# Side-chain swaps in a minibinder against a polyhydroxyalkanoic acid system family protein

The target is a polyhydroxyalkanoic acid system family protein from Candidatus Thiosymbion oneisti.

Target sequence: MANIRIQRTHKLGTEKARVQVEAFARSLKEELQIDYEWDGNRLIFKRTGASGSLEVGVDSLELDIELGLSLSLLAGTIEKDINKKLDAALK

Starting binder sequence: NREVREVARQFERSFREARERLAREGPTDLESALAIVDRAFERAREPVVRLFRRAERRGELSRRRVRRELRAYYEIQGLFQRRFRRLAVELAQ

All structures, and all gains, losses and unchanged outcomes, are computed rather than measured.

## Glu42 to Asp and Ala72 to Ile

For the binder variant with Glu42 to Asp and Ala72 to Ile, predicted affinity rises sharply relative to the starting design. In the binder's third helix, Ala72 only grazes target Ser70 and Leu71, whereas isoleucine packs against both and reaches Thr48. Position 42 has no lasting contact in either form, so better filling at 72 is the likelier cause, though neither swap is tested alone. Both are carried forward.

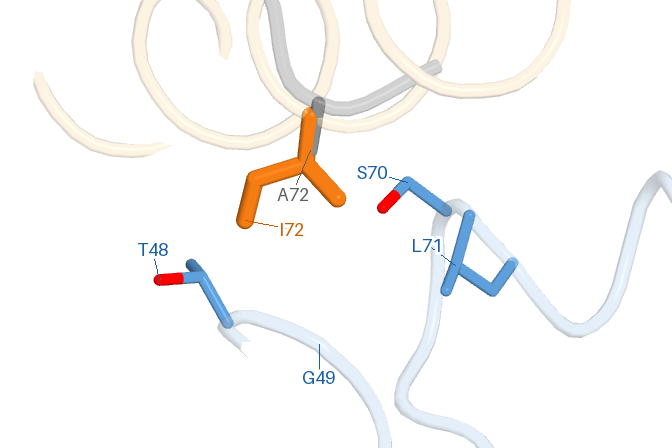
Ala72 to Ile, with the old side chain in gray, the new one in orange, and target Thr48, Gly49, Ser70 and Leu71 in blue. These views use one predicted model apiece and draw its polar contacts as dashes; the text goes by what most predictions agree on, which may be fewer bonds.

## Ile76 to Val

Once Ile76 to Val is introduced, the modelled interaction strengthens. Valine, one carbon smaller, keeps this third-helix position against target Leu71 and Leu74 but gives up Arg47. Binder Tyr73 takes over from Ile72 against target Ser70. The contacts do not clearly explain the gain, although the smaller side chain may sit more easily beside the leucines. The swap is kept.

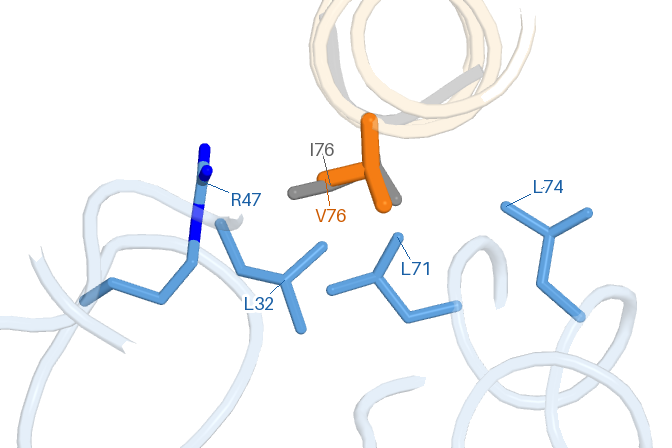
Ile76 to Val, with target Leu32, Arg47, Leu71 and Leu74.

## Val4 to Ile and Phe80 to Lys

The affinity of the variant with Val4 to Ile and Phe80 to Lys is estimated to be lower than that of the best design so far. In the first helix, Ile4 keeps target Leu73 and adds Leu69. In the third, Phe80 lies against target Leu32, Thr77, Ile78 and Asp81, while lysine retains Thr77 and forms a salt bridge with Asp81. The new charge pair probably cannot replace the ring's nonpolar packing. Neither swap is kept.

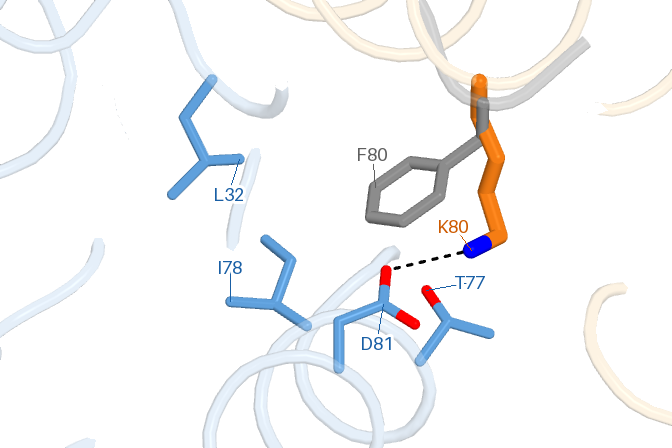
Phe80 to Lys, with target Leu32, Thr77, Ile78 and Asp81.

## Leu61 to Ile, Tyr73 to Asp and Val76 to Ile

Predicted binding after Leu61 to Ile, Tyr73 to Asp and Val76 to Ile is weaker. Binder loop residue 61 lets go of target Leu69. Aspartate only brushes target Ser70 and Leu74, where tyrosine covers both along with Leu73, and binder Ile76 holds target Leu71 without Leu74. All three swaps remove hydrophobic contact, and one reverses an earlier gain, so each may contribute. All are discarded.

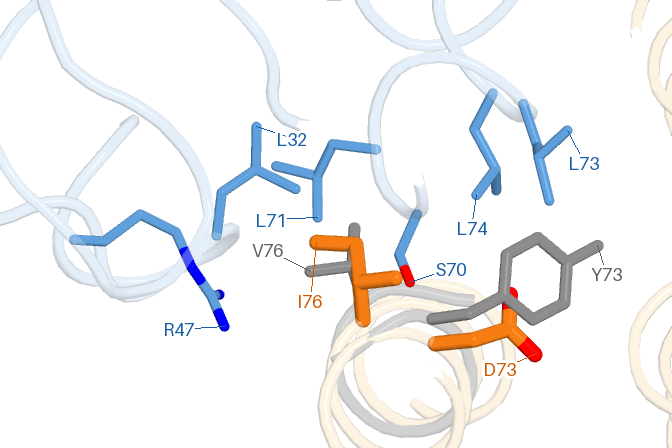
Val76 to Ile and Tyr73 to Asp, with target residues including Ser70, Leu71, Leu73 and Leu74.

## Val7 to Tyr and Phe52 to Asn

This trial pairs Val7 to Tyr with Phe52 to Asn. The combination is predicted to hurt binding severely. Binder position 7 meets target Leu73 with either side chain. Phe52, in the second helix, spans target Leu69, Ser70 and Leu73, but the small, polar asparagine hardly reaches the first two. Binder Tyr73 also loses target Leu73. Uncovering these leucines is the likely cost, and both swaps are dropped.

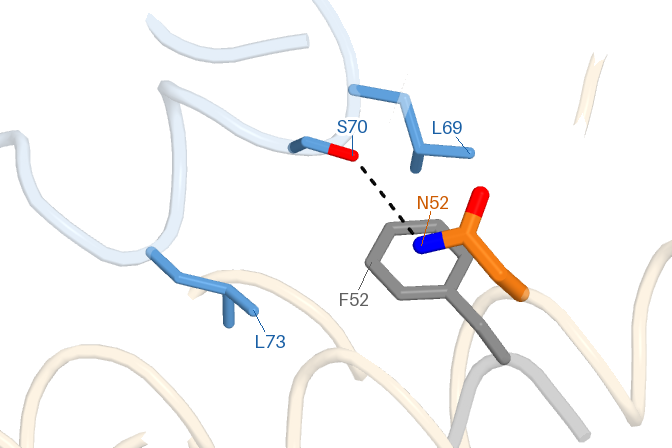
Phe52 to Asn, with target Leu69, Ser70 and Leu73.

## Arg68 to Ser and Gln77 to Leu

For the variant with Arg68 to Ser and Gln77 to Leu, computed affinity stays about level with the best design so far. Both sit in the third helix, at the margin of the interface. Serine loses the arginine's faint contact with target Thr48, and leucine skims target Leu74 just as glutamine does. With little contact at stake, the swaps apparently matter little, and neither is retained.

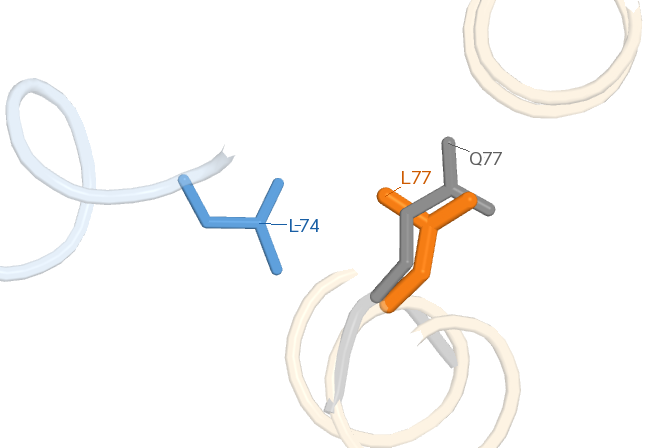
Gln77 to Leu, beside target Leu74.

## Glu12 to Arg, Glu69 to Asp and Gln77 to Asn

Once Glu12 to Arg, Glu69 to Asp and Gln77 to Asn are introduced, the predicted interaction weakens. Arg12, in the first helix, stays against target Gly76 but loses the glutamate's hydrogen bonds to Thr77 and salt bridge with Lys80. Asp69, in the third helix, loses target Leu69 and the hydrogen bonds to Ser70, plausibly because it is too short. Binder position 77 remains marginal. The trial cannot separate these effects, and all three swaps are set aside.

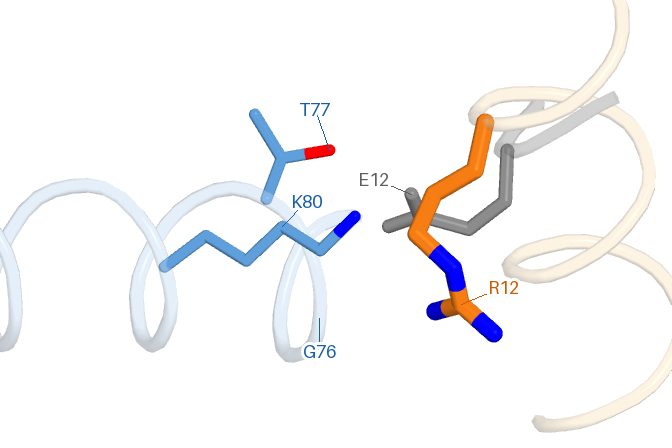
Glu12 to Arg, with target Gly76, Thr77 and Lys80.

## Phe15 to Leu

The Phe15 to Leu variant's affinity is estimated to be higher than that of the best design so far. This first-helix position goes from no stable contact to a light touch on target Thr77. Binder Ile72 regains target Ser70, while Tyr73 loses that contact and Glu69 loses a backbone hydrogen bond to it. Binder Leu51 also leaves target Leu73. These shifts offer no clear explanation, though the helices may settle differently. Leu15 is carried forward.

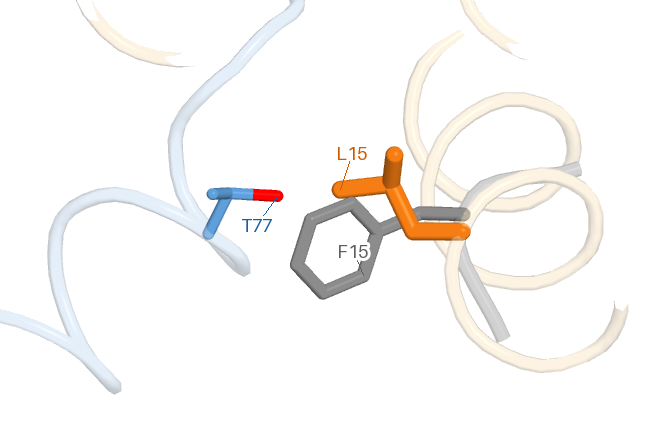
Phe15 to Leu, beside target Thr77.

## Arg83 to Met

Modelled binding after Arg83 to Met is about the same. Arg83, in the third helix, forms salt bridges with target Glu31 and Asp81 but lies near the like-charged Lys85. Methionine instead rests against target Glu31 and Leu32, and binder Arg86 picks up a bridge to Glu31. The new contacts and reduced repulsion may offset the lost bridges. Arg83 stays.

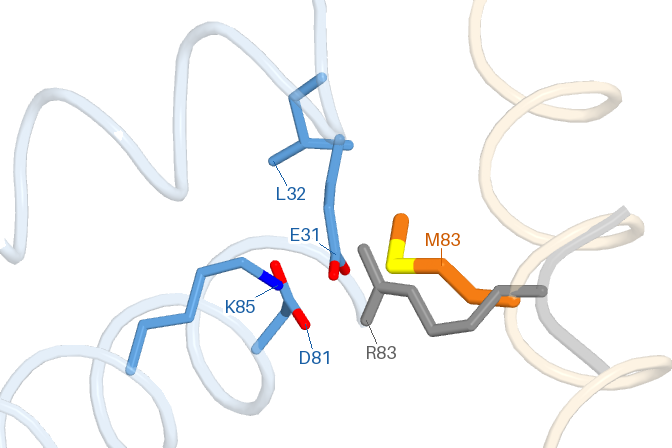
Arg83 to Met, with target Glu31, Leu32, Asp81 and Lys85.

## Phe52 to Asn and Leu61 to Gln

Here Phe52 to Asn is combined with Leu61 to Gln. Together they are expected to hurt binding greatly. The variant cannot be placed reliably on the target, so its contacts are unknown. Both original residues cover target Leu69, and Phe52 also meets Ser70 and Leu73. A second large loss involving Asn52 suggests that this patch needs nonpolar partners. Neither swap is kept.

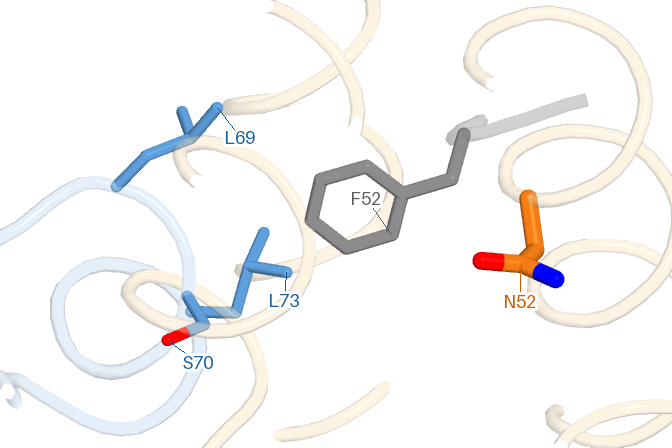
Phe52 to Asn, with the variant laid onto the earlier design's pose beside target Leu69, Ser70 and Leu73.

## Val76 to Lys and Phe80 to His

For the variant with Val76 to Lys and Phe80 to His, predicted affinity falls far below that of the best design so far. No dependable binding arrangement emerges. The replaced residues face a largely hydrophobic surface that includes target Leu32, Leu71, Leu74 and Ile78. A charge and a more polar ring would presumably be costly to bury there, and both swaps are discarded.

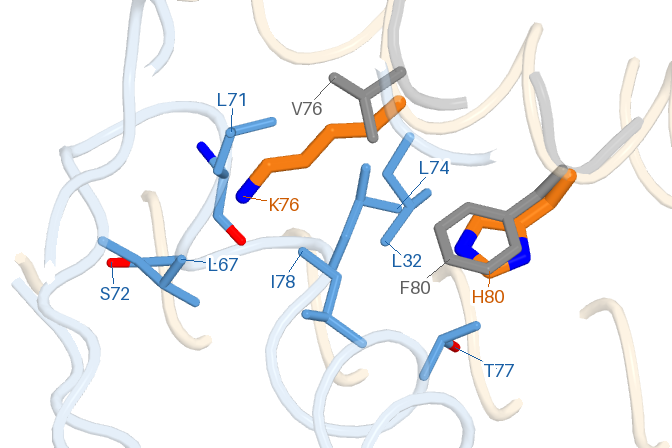
Phe80 to His and Val76 to Lys, superimposed on the earlier design's pose, with target residues including Leu32, Leu71, Leu74 and Ile78.

## Phe80 to Arg

Once Phe80 to Arg is introduced, the computed interaction weakens. Arginine only grazes target Leu32 and Thr77 and loses Ile78 and Asp81. Among other shifts, binder Val4 and Phe11 lose target Ser72 and Thr77, respectively. This lone swap ties the loss to position 80 and suggests that the ring's packing matters more than offering a positive charge to target Asp81. Phe80 stays.

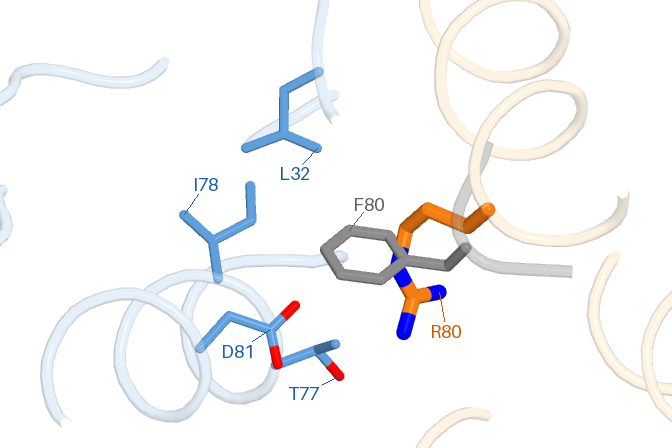
Phe80 to Arg, with target Leu32, Thr77, Ile78 and Asp81.

## Glu12 to Leu and Tyr73 to Leu

With Glu12 to Leu and Tyr73 to Leu, affinity is estimated to be far lower than that of the best design so far. Leu12 still lies against target Gly76 and Thr77 but lacks the polar links to Thr77 and Lys80. At binder position 73, leucine keeps target Leu74 and loses target Leu73. The aromatic ring's reach may be important, although its share of the loss is not isolated. Both swaps are dropped.

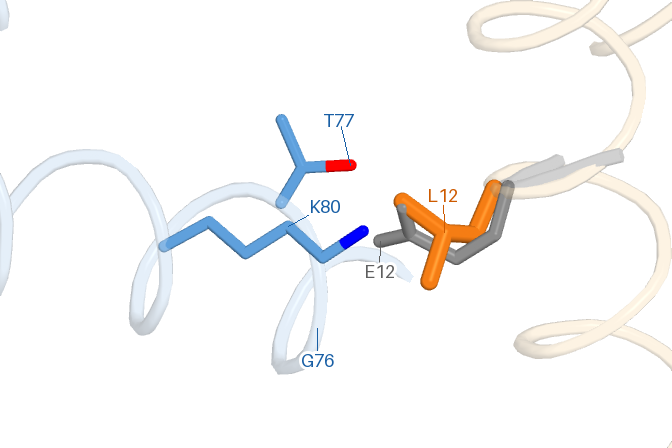
Glu12 to Leu, with target Gly76, Thr77 and Lys80.

## Glu12 to Gly, Tyr73 to Phe and Phe80 to Leu

Predicted binding after Glu12 to Gly, Tyr73 to Phe and Phe80 to Leu is weaker. Gly12 retains only a faint contact with target Thr77, while Phe73 preserves the packing against target Leu73 and Leu74. Binder Leu80 keeps target Leu32 and Thr77 and adds Leu74, but misses Ile78 and Asp81. The result fits a preference for phenylalanine at 80 without proving it. None of the swaps is kept.

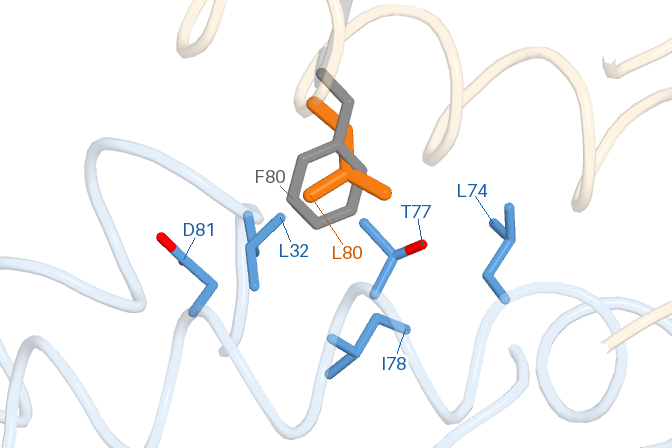
Phe80 to Leu, with target Leu32, Leu74, Thr77, Ile78 and Asp81.

## Val76 to Gln and Arg83 to Tyr

This trial joins Val76 to Gln with Arg83 to Tyr. The pair hurts modelled binding. Gln76 keeps target Leu71 and Leu74 and adds a hydrogen bond to Arg47, but binder Glu75 loses its salbridge to that arginine. Tyr83 trades the bridges with target Glu31 and Asp81 for a hydrogen bond to Lys84. The new bonds seem not to repay the lost charge pairs and the placement of an amide against leucines. Both swaps are set aside.

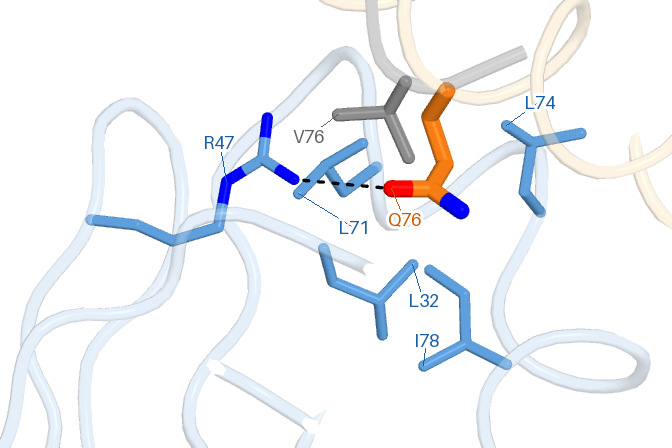
Val76 to Gln, with target Leu32, Arg47, Leu71, Leu74 and Ile78.

## Leu34 to Ile, Ala55 to Met and Gln77 to Ala

For the variant with Leu34 to Ile, Ala55 to Met and Gln77 to Ala, predicted affinity rises above that of the best design so far. Met55, in the second helix, reaches target Leu69, which alanine does not. Ala77 touches target Leu74 more lightly than glutamine, and binder position 34 stays off the interface. Extra cover for target Leu69 is a plausible but unisolated cause. All three swaps are carried forward.

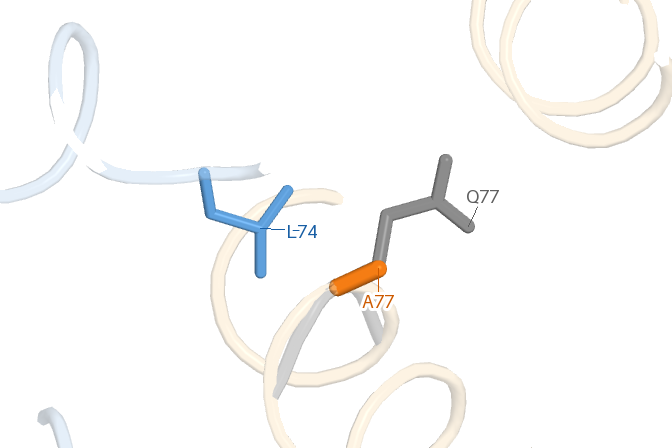
Gln77 to Ala, beside target Leu74.

## Tyr73 to Phe

Once Tyr73 to Phe is introduced, the modelled interaction persists essentially unaltered. Phenylalanine meets target Leu73 and Leu74, where tyrosine in this design meets only Leu74. Elsewhere, binder Glu12 loses its hydrogen bonds to target Thr77, and Met55 slips off target Leu69. The hydroxyl appears dispensable provided the ring remains. Tyr73 stays.

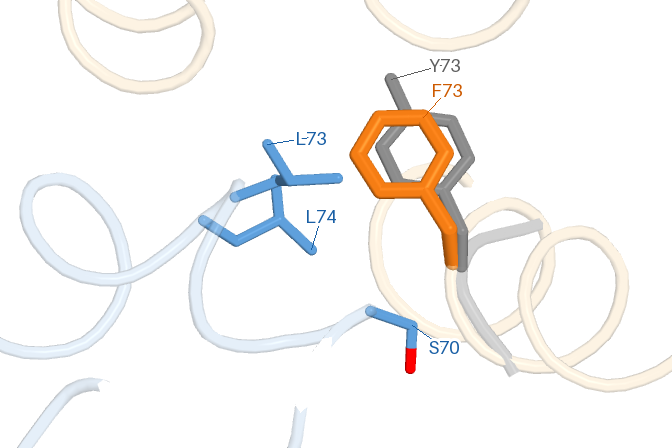
Tyr73 to Phe, with target Ser70, Leu73 and Leu74.

## Glu12 to Asp, Arg65 to Ala and Leu79 to Phe

The affinity of the variant with Glu12 to Asp, Arg65 to Ala and Leu79 to Phe is estimated to be close to that of the best design so far. Asp12 loses the polar links to target Thr77 and Lys80, and Ala65 gives up a faint contact with target Leu69. Phe79 keeps target Leu32 and exchanges Gln33 for Glu31, while binder Phe80 loses Leu32. Either the effects cancel or Glu12's links contribute little. The swaps are not retained.

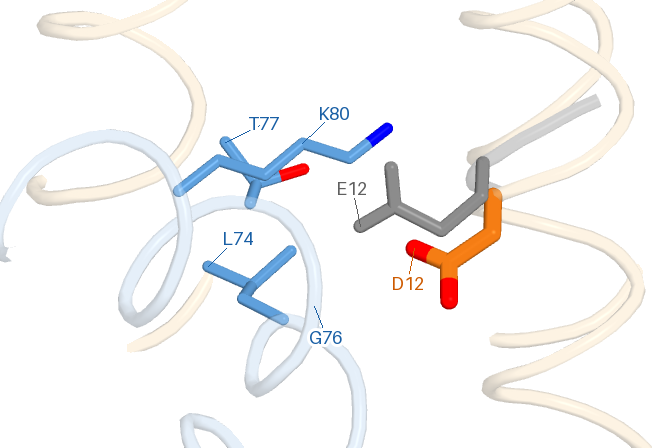
Glu12 to Asp, with target Leu74, Gly76, Thr77 and Lys80.

## Glu12 to Gly and Val48 to Ala

Computed binding after Glu12 to Gly and Val48 to Ala is stronger. Gly12 sheds the polar links to target Thr77 and Lys80, and Ala48, in the second helix, scarcely reaches target Leu73. Meanwhile, binder Val4 and Phe11 regain target Ser72 and Thr77, respectively, and binder Arg16 approaches the like-charged target Lys80. Smaller side chains may let the first helix sit closer, but neither swap can be credited alone. Both are kept.

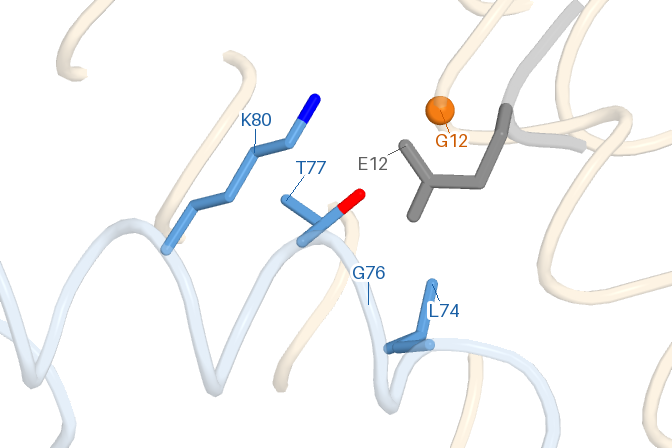
Glu12 to Gly, with target Leu74, Gly76, Thr77 and Lys80.

## The final design and what the predictions favor

The best design overall carries Glu12 to Gly, Phe15 to Leu, Leu34 to Ile, Glu42 to Asp, Val48 to Ala, Ala55 to Met, Ala72 to Ile, Ile76 to Val and Gln77 to Ala. It is predicted to bind far better than the start, and its interface is modelled with confidence.

Final binder sequence: NREVREVARQFGRSLREARERLAREGPTDLESAIAIVDRAFDRAREPAVRLFRRMERRGELSRRRVRRELRIYYEVAGLFQRRFRRLAVELAQ

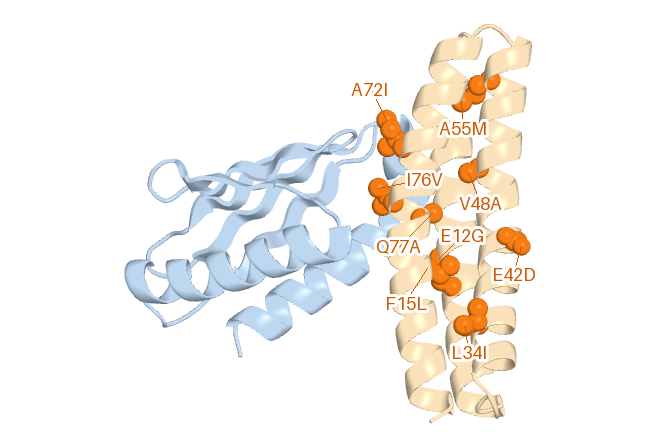
The final complex, with the target in pale blue, the binder in pale orange and side chains that differ from the start as orange spheres.

The predictions favor nonpolar cover for target Leu69, Leu71, Leu73 and Leu74, extending to Leu32 and Ile78. The binder's third helix supplies much of it through isoleucine at 72, an aromatic ring at 73, a compact valine at 76 and phenylalanine at 80. Binder Phe52, Met55 and Leu61 surround target Leu69, while binder Val4, Val7, Ala8 and Phe11 line target Leu73 and Leu74.

Around this core, the favored designs keep binder Glu69 hydrogen-bonded to target Ser70 and binder Glu75 paired with target Arg47, although neither is tested alone. Binder position 83 accepts arginine or methionine, and position 12 can do without polar bonds, at least as glycine alongside Ala48.

The predictions disfavor variants with charged or polar replacements at binder positions 52, 73, 76 and 80, or with leucine in place of the rings at 73 and 80, though most of that evidence comes from combined swaps. In this core, they favor a well-fitted hydrophobic side chain over one that offers a new salt bridge or hydrogen bond.